# Fitting a helical minibinder to an EthD domain-containing protein

The surface that this binder covers on its target, an EthD domain-containing protein, is a patch of strands bearing hydrophobic side chains, bordered by acidic and basic residues. The binder has 70 residues and meets the patch with its first and third helices. All structures and binding outcomes here are computed predictions, not laboratory measurements.

Target sequence: MLELVGFGSDSAATHEVATRLGGMAYANHPTERDERPYSAMIRVATDNVEAVRSVSDVGMYVCFSRVIKAPVTEPTAERSIATFGLVRNPAMTHRQCDDHWRDTHGPLALRMHLAMCDYSQLAVVDTIHGQVLDGIAMCAFSTRSDLSEKFFNDDDAKRAIIKDVNTFSDAAGSPPRVVLQQLI

Starting binder: MRFYSNPEFSLRIAKKSLEKLEILEELRKFLLDLRKKNKSREKFEELKRKYGKEYPEIFKIFESVIKENE

At the start, binder residues L24, I58, I61, F62 and V65 together cover the target's L2, V62, F64, V125 and I128. Around them, binder E22, R35 and E68 form salt bridges with target R95, D126 and R53, respectively. Each mutant carries substitutions in the working design, the best binder so far, and is compared with it.

## 1. K20->I + E25->D

What does K20->I + E25->D do to binding strength?

Result: Predicted binding strength increases. K20 has no lasting contact with the target, whereas I20 rests against target F64. At position 25, a faint contact merely moves from target H94 to R95. Extra hydrophobic cover for the aromatic ring is the likelier benefit, though neither substitution is tested alone. Both enter the working design.

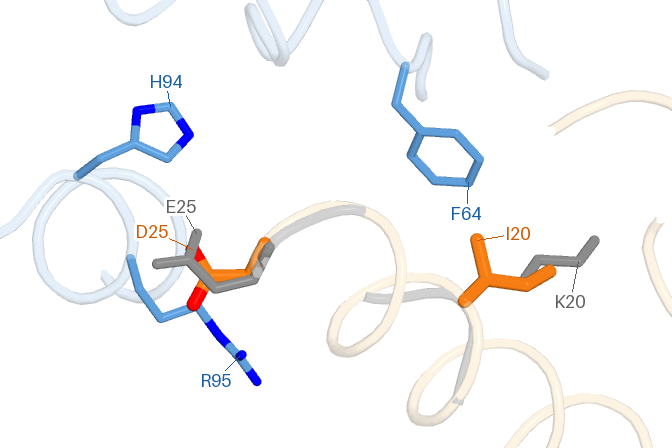
K20->I + E25->D near target F64, H94 and R95, with old side chains in gray, new ones in orange and target residues in blue. In every panel, a dashed line is a polar contact in that particular model; the text goes by what most predictions agree on, which may be fewer bonds.

## 2. E22->M + S64->D

Will the target be bound less tightly after E22->M + S64->D?

Result: Yes, far less tightly in the prediction, and the binder cannot be placed reliably. Methionine cannot keep E22's salt bridge to target R95. S64 hydrogen-bonds to the backbone of target D47, so an aspartate there may be repelled by that acidic residue. The working design stays.

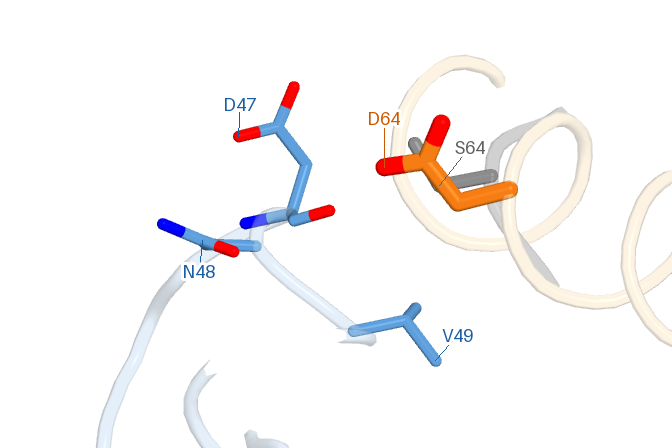
S64->D, overlaid on the earlier design's pose, near target D47, N48 and V49.

## 3. D25->Y + K60->H

Does D25->Y + K60->H improve binding to the target?

Result: No, a regression is predicted. Y25 gains contacts, lying against target H94 and R95 and hydrogen-bonding to D98. However, H60 only grazes target D47, with which K60 forms a salt bridge in the working design, and binder R28 comes near the like-charged target R88. These costs may outweigh what the tyrosine adds, and the mutant is dropped.

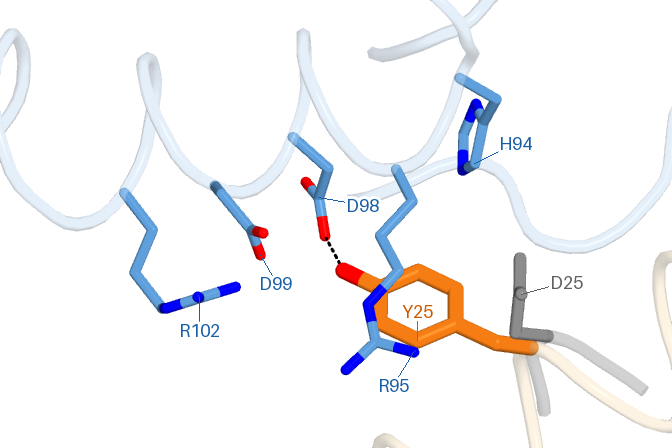
D25->Y beside target H94, R95, D98, D99 and R102.

## 4. I58->N + K60->R

How does I58->N + K60->R affect the bound state?

Result: The modelled bound state is greatly destabilised, with no dependable binding position. I58 normally sits against target L2, a poor partner for polar asparagine. Arginine keeps the positive charge that K60 offers target D47, so suspicion falls more on position 58. Neither substitution is kept.

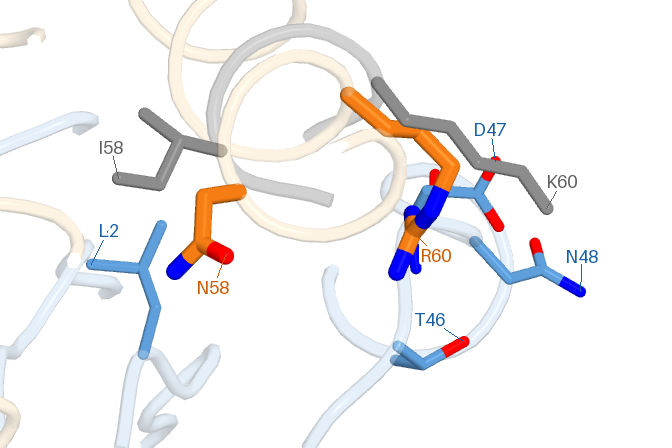
I58->N + K60->R, overlaid on the earlier design's pose, near target L2, T46, D47 and N48.

## 5. I20->L + F62->T

How does binding strength respond to I20->L + F62->T?

Result: Computed binding strength falls sharply, and the binder's placement becomes uncertain. F62 spans target L2, V62 and V125, a space that small, polar threonine probably cannot fill. Leucine at position 20 is a milder change, though it could alter the fit against target F64. The working design stands.

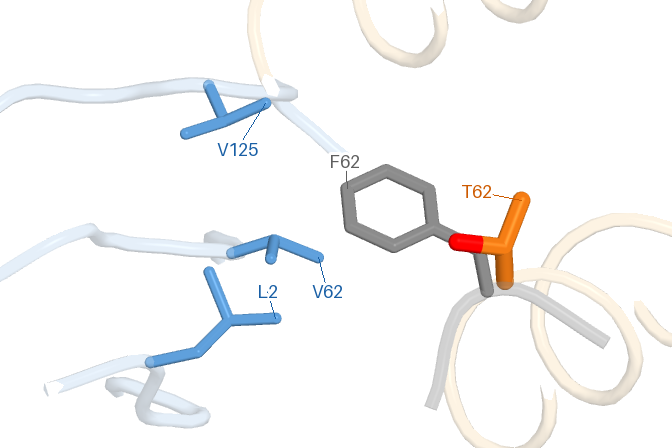
F62->T, overlaid on the earlier design's pose, with target L2, V62 and V125.

## 6. R28->E + V65->I

Is the target held less tightly after R28->E + V65->I?

Result: Yes, it is predicted to be held less tightly. R28 lies along target H94 and V125, while E28 sits against target D126, where the negative charges probably repel. I65 keeps valine's contact with target I128. Elsewhere, binder D25 gains a salt bridge to target R95, but binder F62 and E68 lose their packing against target V62 and V49, respectively. The mutant is set aside.

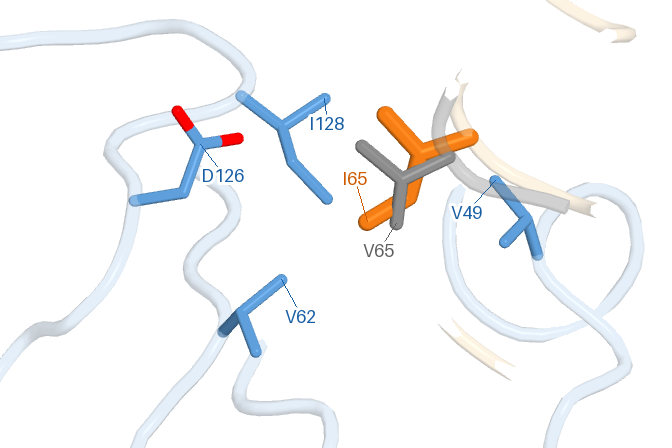
V65->I among target V49, V62, D126 and I128.

## 7. L31->I + I61->F

Is the L31->I + I61->F mutant an improvement in binding?

Result: No, it is a predicted regression. I61 touches target L2 and D47, and the larger F61 also reaches E3, L4, T46 and V62. Yet binder K60 stops packing against target D47, binder V65 shifts from target I128 to V62, and I31 hardly reaches target D126. The ring may win its contacts at its neighbours' expense, or the loss may come from position 31. Neither change is retained.

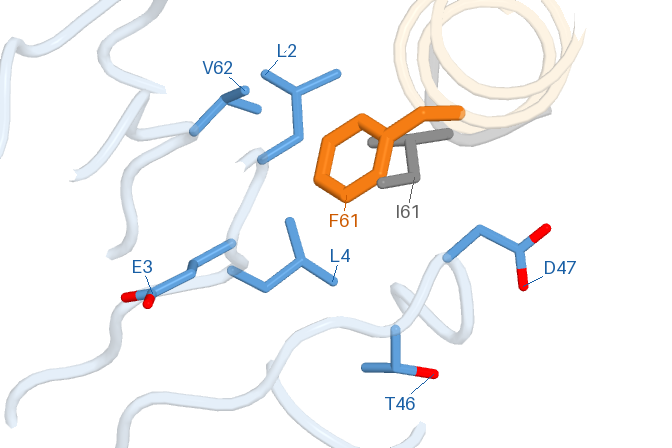
I61->F with target L2, E3, L4, T46, D47 and V62.

## 8. I61->L + E68->A

How would you characterise the effect of I61->L + E68->A on the bound state?

Result: The modelled bound state is stabilised. L61 keeps target L2 and D47 and adds L4, suggesting that leucine's branching extends its reach without extra bulk. A68 still touches target V49 but gives up the salt bridge to R53, which appears dispensable in this pairing. Both substitutions join the working design.

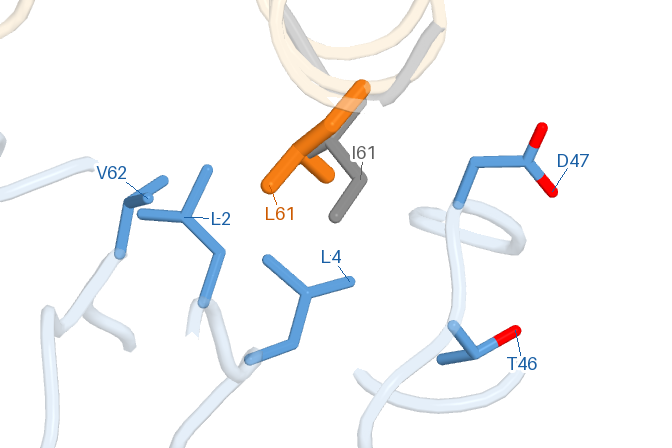
I61->L with target L2, L4, T46, D47 and V62.

## 9. L24->W + F62->Q

What happens to binding strength with L24->W + F62->Q?

Result: Predicted binding strength drops steeply, and no trustworthy complex emerges. L24 and F62 both contact target L2 and V125, at the centre of the patch. Tryptophan may be too bulky for the first position, while glutamine would bury a polar amide at the second. The working design is unchanged.

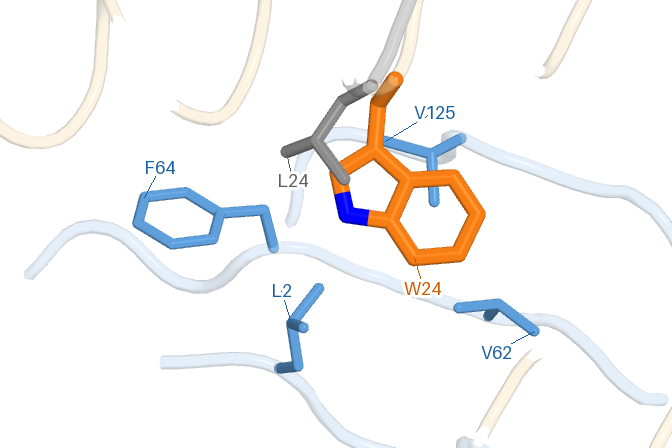
L24->W near target L2, V62, F64 and V125.

## 10. E22->R + R28->E

Will E22->R + R28->E loosen the binder's hold on the target?

Result: Yes, the predicted hold is much looser. E22 only brushes target R95 in the working design, and R22 finds no steady partner. E28 this time keeps arginine's contacts with target H94 and V125, so contacts alone do not explain the drop. Both charge reversals may be unfavourable, given target R95 and D126 nearby. The mutant is discarded.

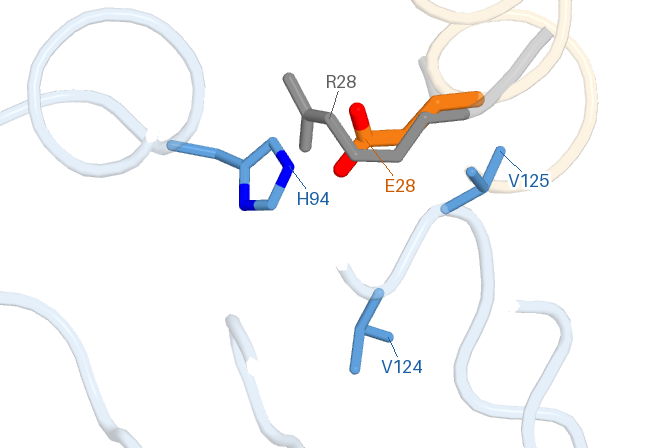
R28->E beside target H94, V124 and V125.

## 11. D25->N + R28->P

Does D25->N + R28->P make for better binding?

Result: No, a large regression is predicted, with no reliable bound arrangement. Proline removes the long side chain that lies on target H94 and V125 and, lacking a backbone amide hydrogen, probably disrupts the first helix. N25 also removes a negative charge near target R95. Neither is carried forward.

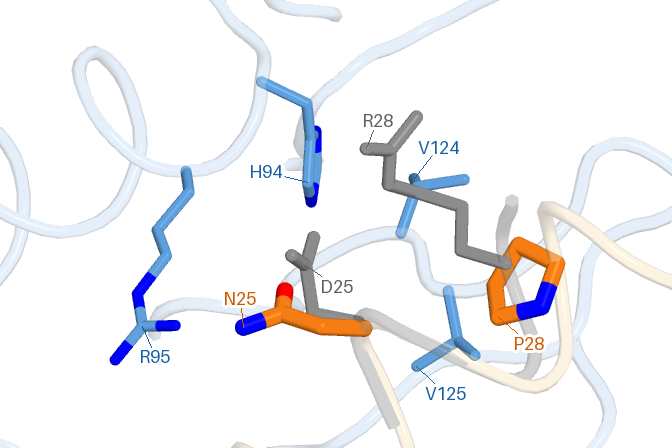
D25->N + R28->P near target H94, R95, V124 and V125.

## 12. D25->S + K60->G

What does D25->S + K60->G mean for the bound state?

Result: The computed bound state is destabilised. S25, like D25, makes only glancing contact with target R95. G60 loses lysine's packing and salt bridge with target D47, and glycine's flexibility may also loosen the third helix. The working design remains as it is.

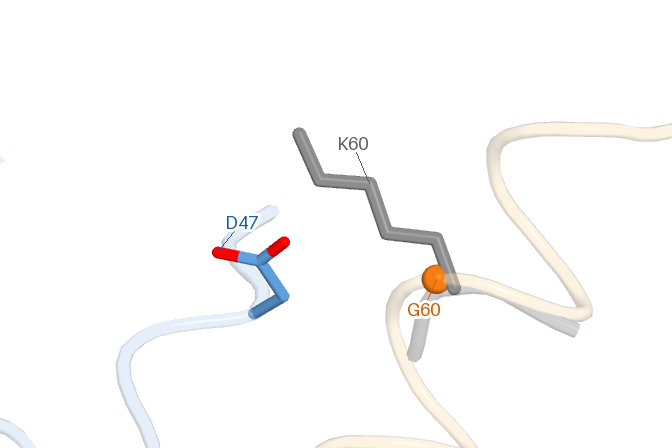
K60->G beside target D47.

## 13. L24->R + K60->A

What is the impact of L24->R + K60->A on binding strength?

Result: Expected binding strength decreases greatly, and the binder has no well-defined position. Arginine brings a charge to where L24 nestles among target L2, F64 and V125, which is probably costly. Alanine, meanwhile, cannot form the salt bridge to target D47. The mutant is dropped.

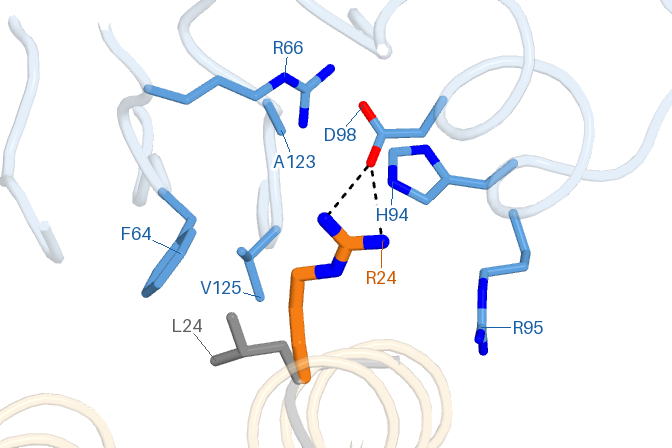
L24->R with target F64, R66, H94, R95, D98, A123 and V125.

## 14. L24->P + S64->K

Will the target be bound less tightly after L24->P + S64->K?

Result: Yes, far less tightly by prediction, with the binding geometry unresolved. Proline probably both distorts the first helix and forfeits L24's hydrophobic packing. Lysine replaces the small serine that hydrogen-bonds to the backbone of target D47, so either helix could be responsible. Neither substitution is kept.

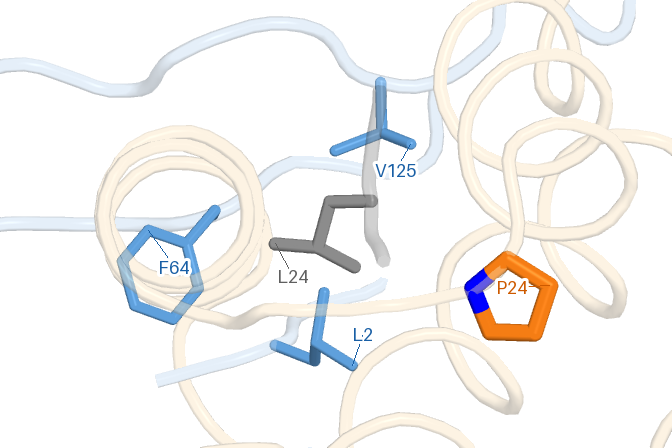
L24->P, overlaid on the earlier design's pose, with target L2, F64 and V125.

## 15. D25->N + R35->Q

Does the D25->N + R35->Q mutant represent an improvement in binding?

Result: No, the prediction is a large regression. Neutral Q35 loses the salt bridge to target D126 and only skims that residue and T127. N25 keeps a faint contact with target R95. The broken bridge is the more visible explanation, though the charge lost at position 25 may contribute. The working design stands.

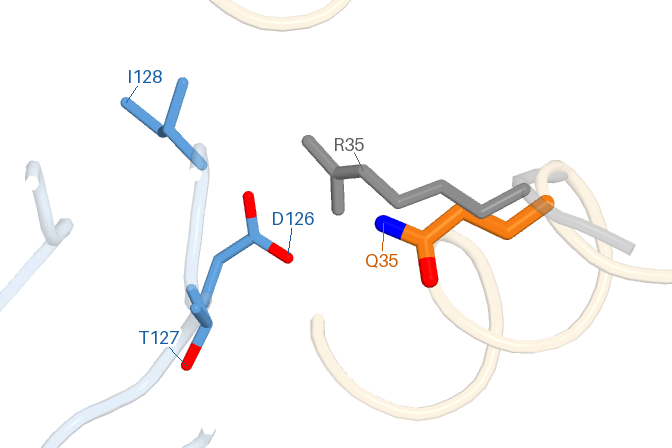
R35->Q near target D126, T127 and I128.

## 16. L31->K + L61->D

How does the bound state fare with L31->K + L61->D?

Result: The modelled bound state is strongly destabilised, and no convincing placement is found. Aspartate at position 61 would face hydrophobic L2 and L4 and acidic D47 on the target, a likely mismatch on both counts. Any attraction between K31 and target D126 fails to rescue the mutant, which is set aside.

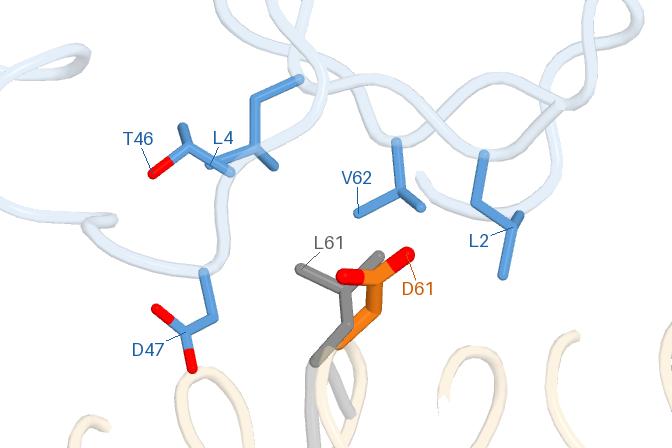
L61->D, overlaid on the earlier design's pose, with target L2, L4, T46, D47 and V62.

## 17. I20->M + L31->S

How does I20->M + L31->S affect binding strength?

Result: Predicted binding strength decreases greatly. M20 still meets target F64, and S31 still meets target D126. Binder R35 gains a hydrogen bond to the backbone of target T127, while binder F62 loses target L2. These modest shifts do not fully explain the drop, though serine's small size and weaker preference for helices may matter. The mutant is not retained.

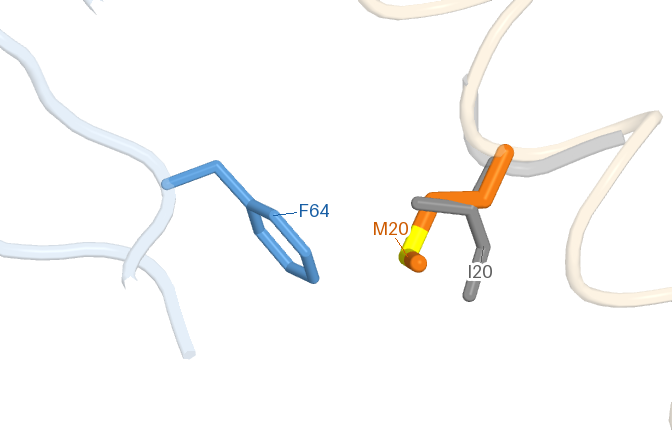
I20->M beside target F64.

## 18. E22->D + A68->L

Is the target held less tightly after E22->D + A68->L?

Result: No, it is predicted to be held more tightly. D22 turns a faint contact with target R95 into a salt bridge, and L68 reaches target I128 as well as V49. Binder R35 gains a hydrogen bond to the backbone of target T127, while binder S64 stops packing against target D47. The charge pair and the wider hydrophobic cover may both help, and both substitutions are kept.

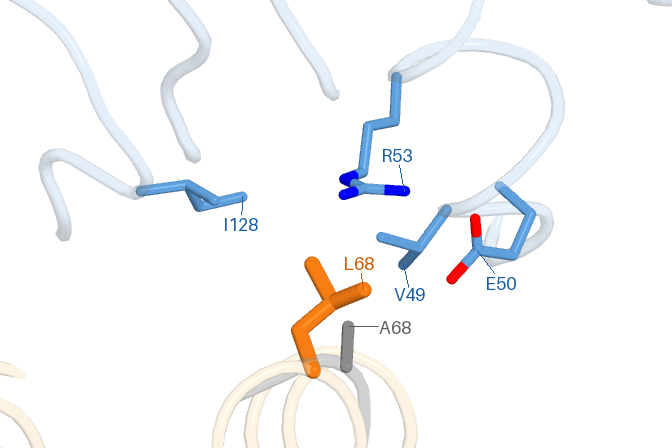
A68->L among target V49, E50, R53 and I128.

## What this target wants from a binder

The best design overall is mutant 18, which differs from the start by K20->I + E22->D + E25->D + I61->L + E68->L. It is predicted to bind far better than the starting binder, and its interface is modelled with confidence.

Final binder: MRFYSNPEFSLRIAKKSLEILDILDELRKFLLDLRKKNKSREKFEELKRKYGKEYPEIFKLFESVIKLNE

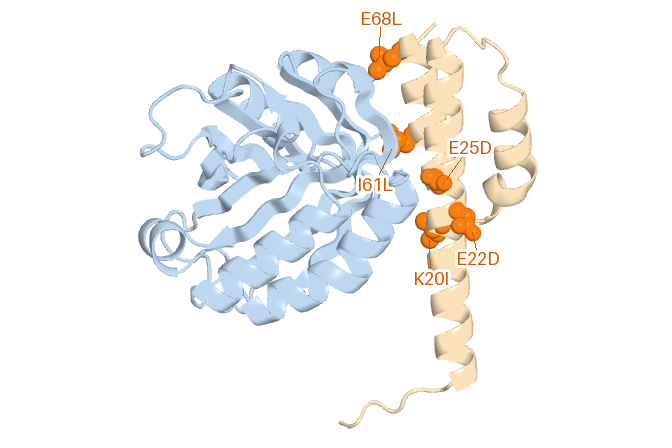
The whole final complex, with the target in pale blue, the binder in pale orange and side chains that differ from the start as orange spheres.

The predictions favour a hydrophobic centre, with binder L24, I58, L61 and F62 covering the area around target L2, L4, V62 and V125. They also favour extending it with aliphatic side chains: I20 joins binder L21 on target F64, and L68 touches target V49 while joining binder V65 on target I128.

At the rim, they favour complementary charges: an acid at binder position 22 for target R95, arginine at 35 for target D126, and lysine at 60 for target D47. Binder R28 and L31 also appear worth preserving, for their packing against target H94, V125 and D126.

Since substitutions come in pairs, these individual roles are inferences. On that evidence, avoid polar or charged residues in the centre, acids at binder positions 28 and 64, and proline or glycine in the contacting helices. Be wary of new aromatic bulk too, because the mutants carrying Y25 or F61 gain contacts yet lose predicted binding strength.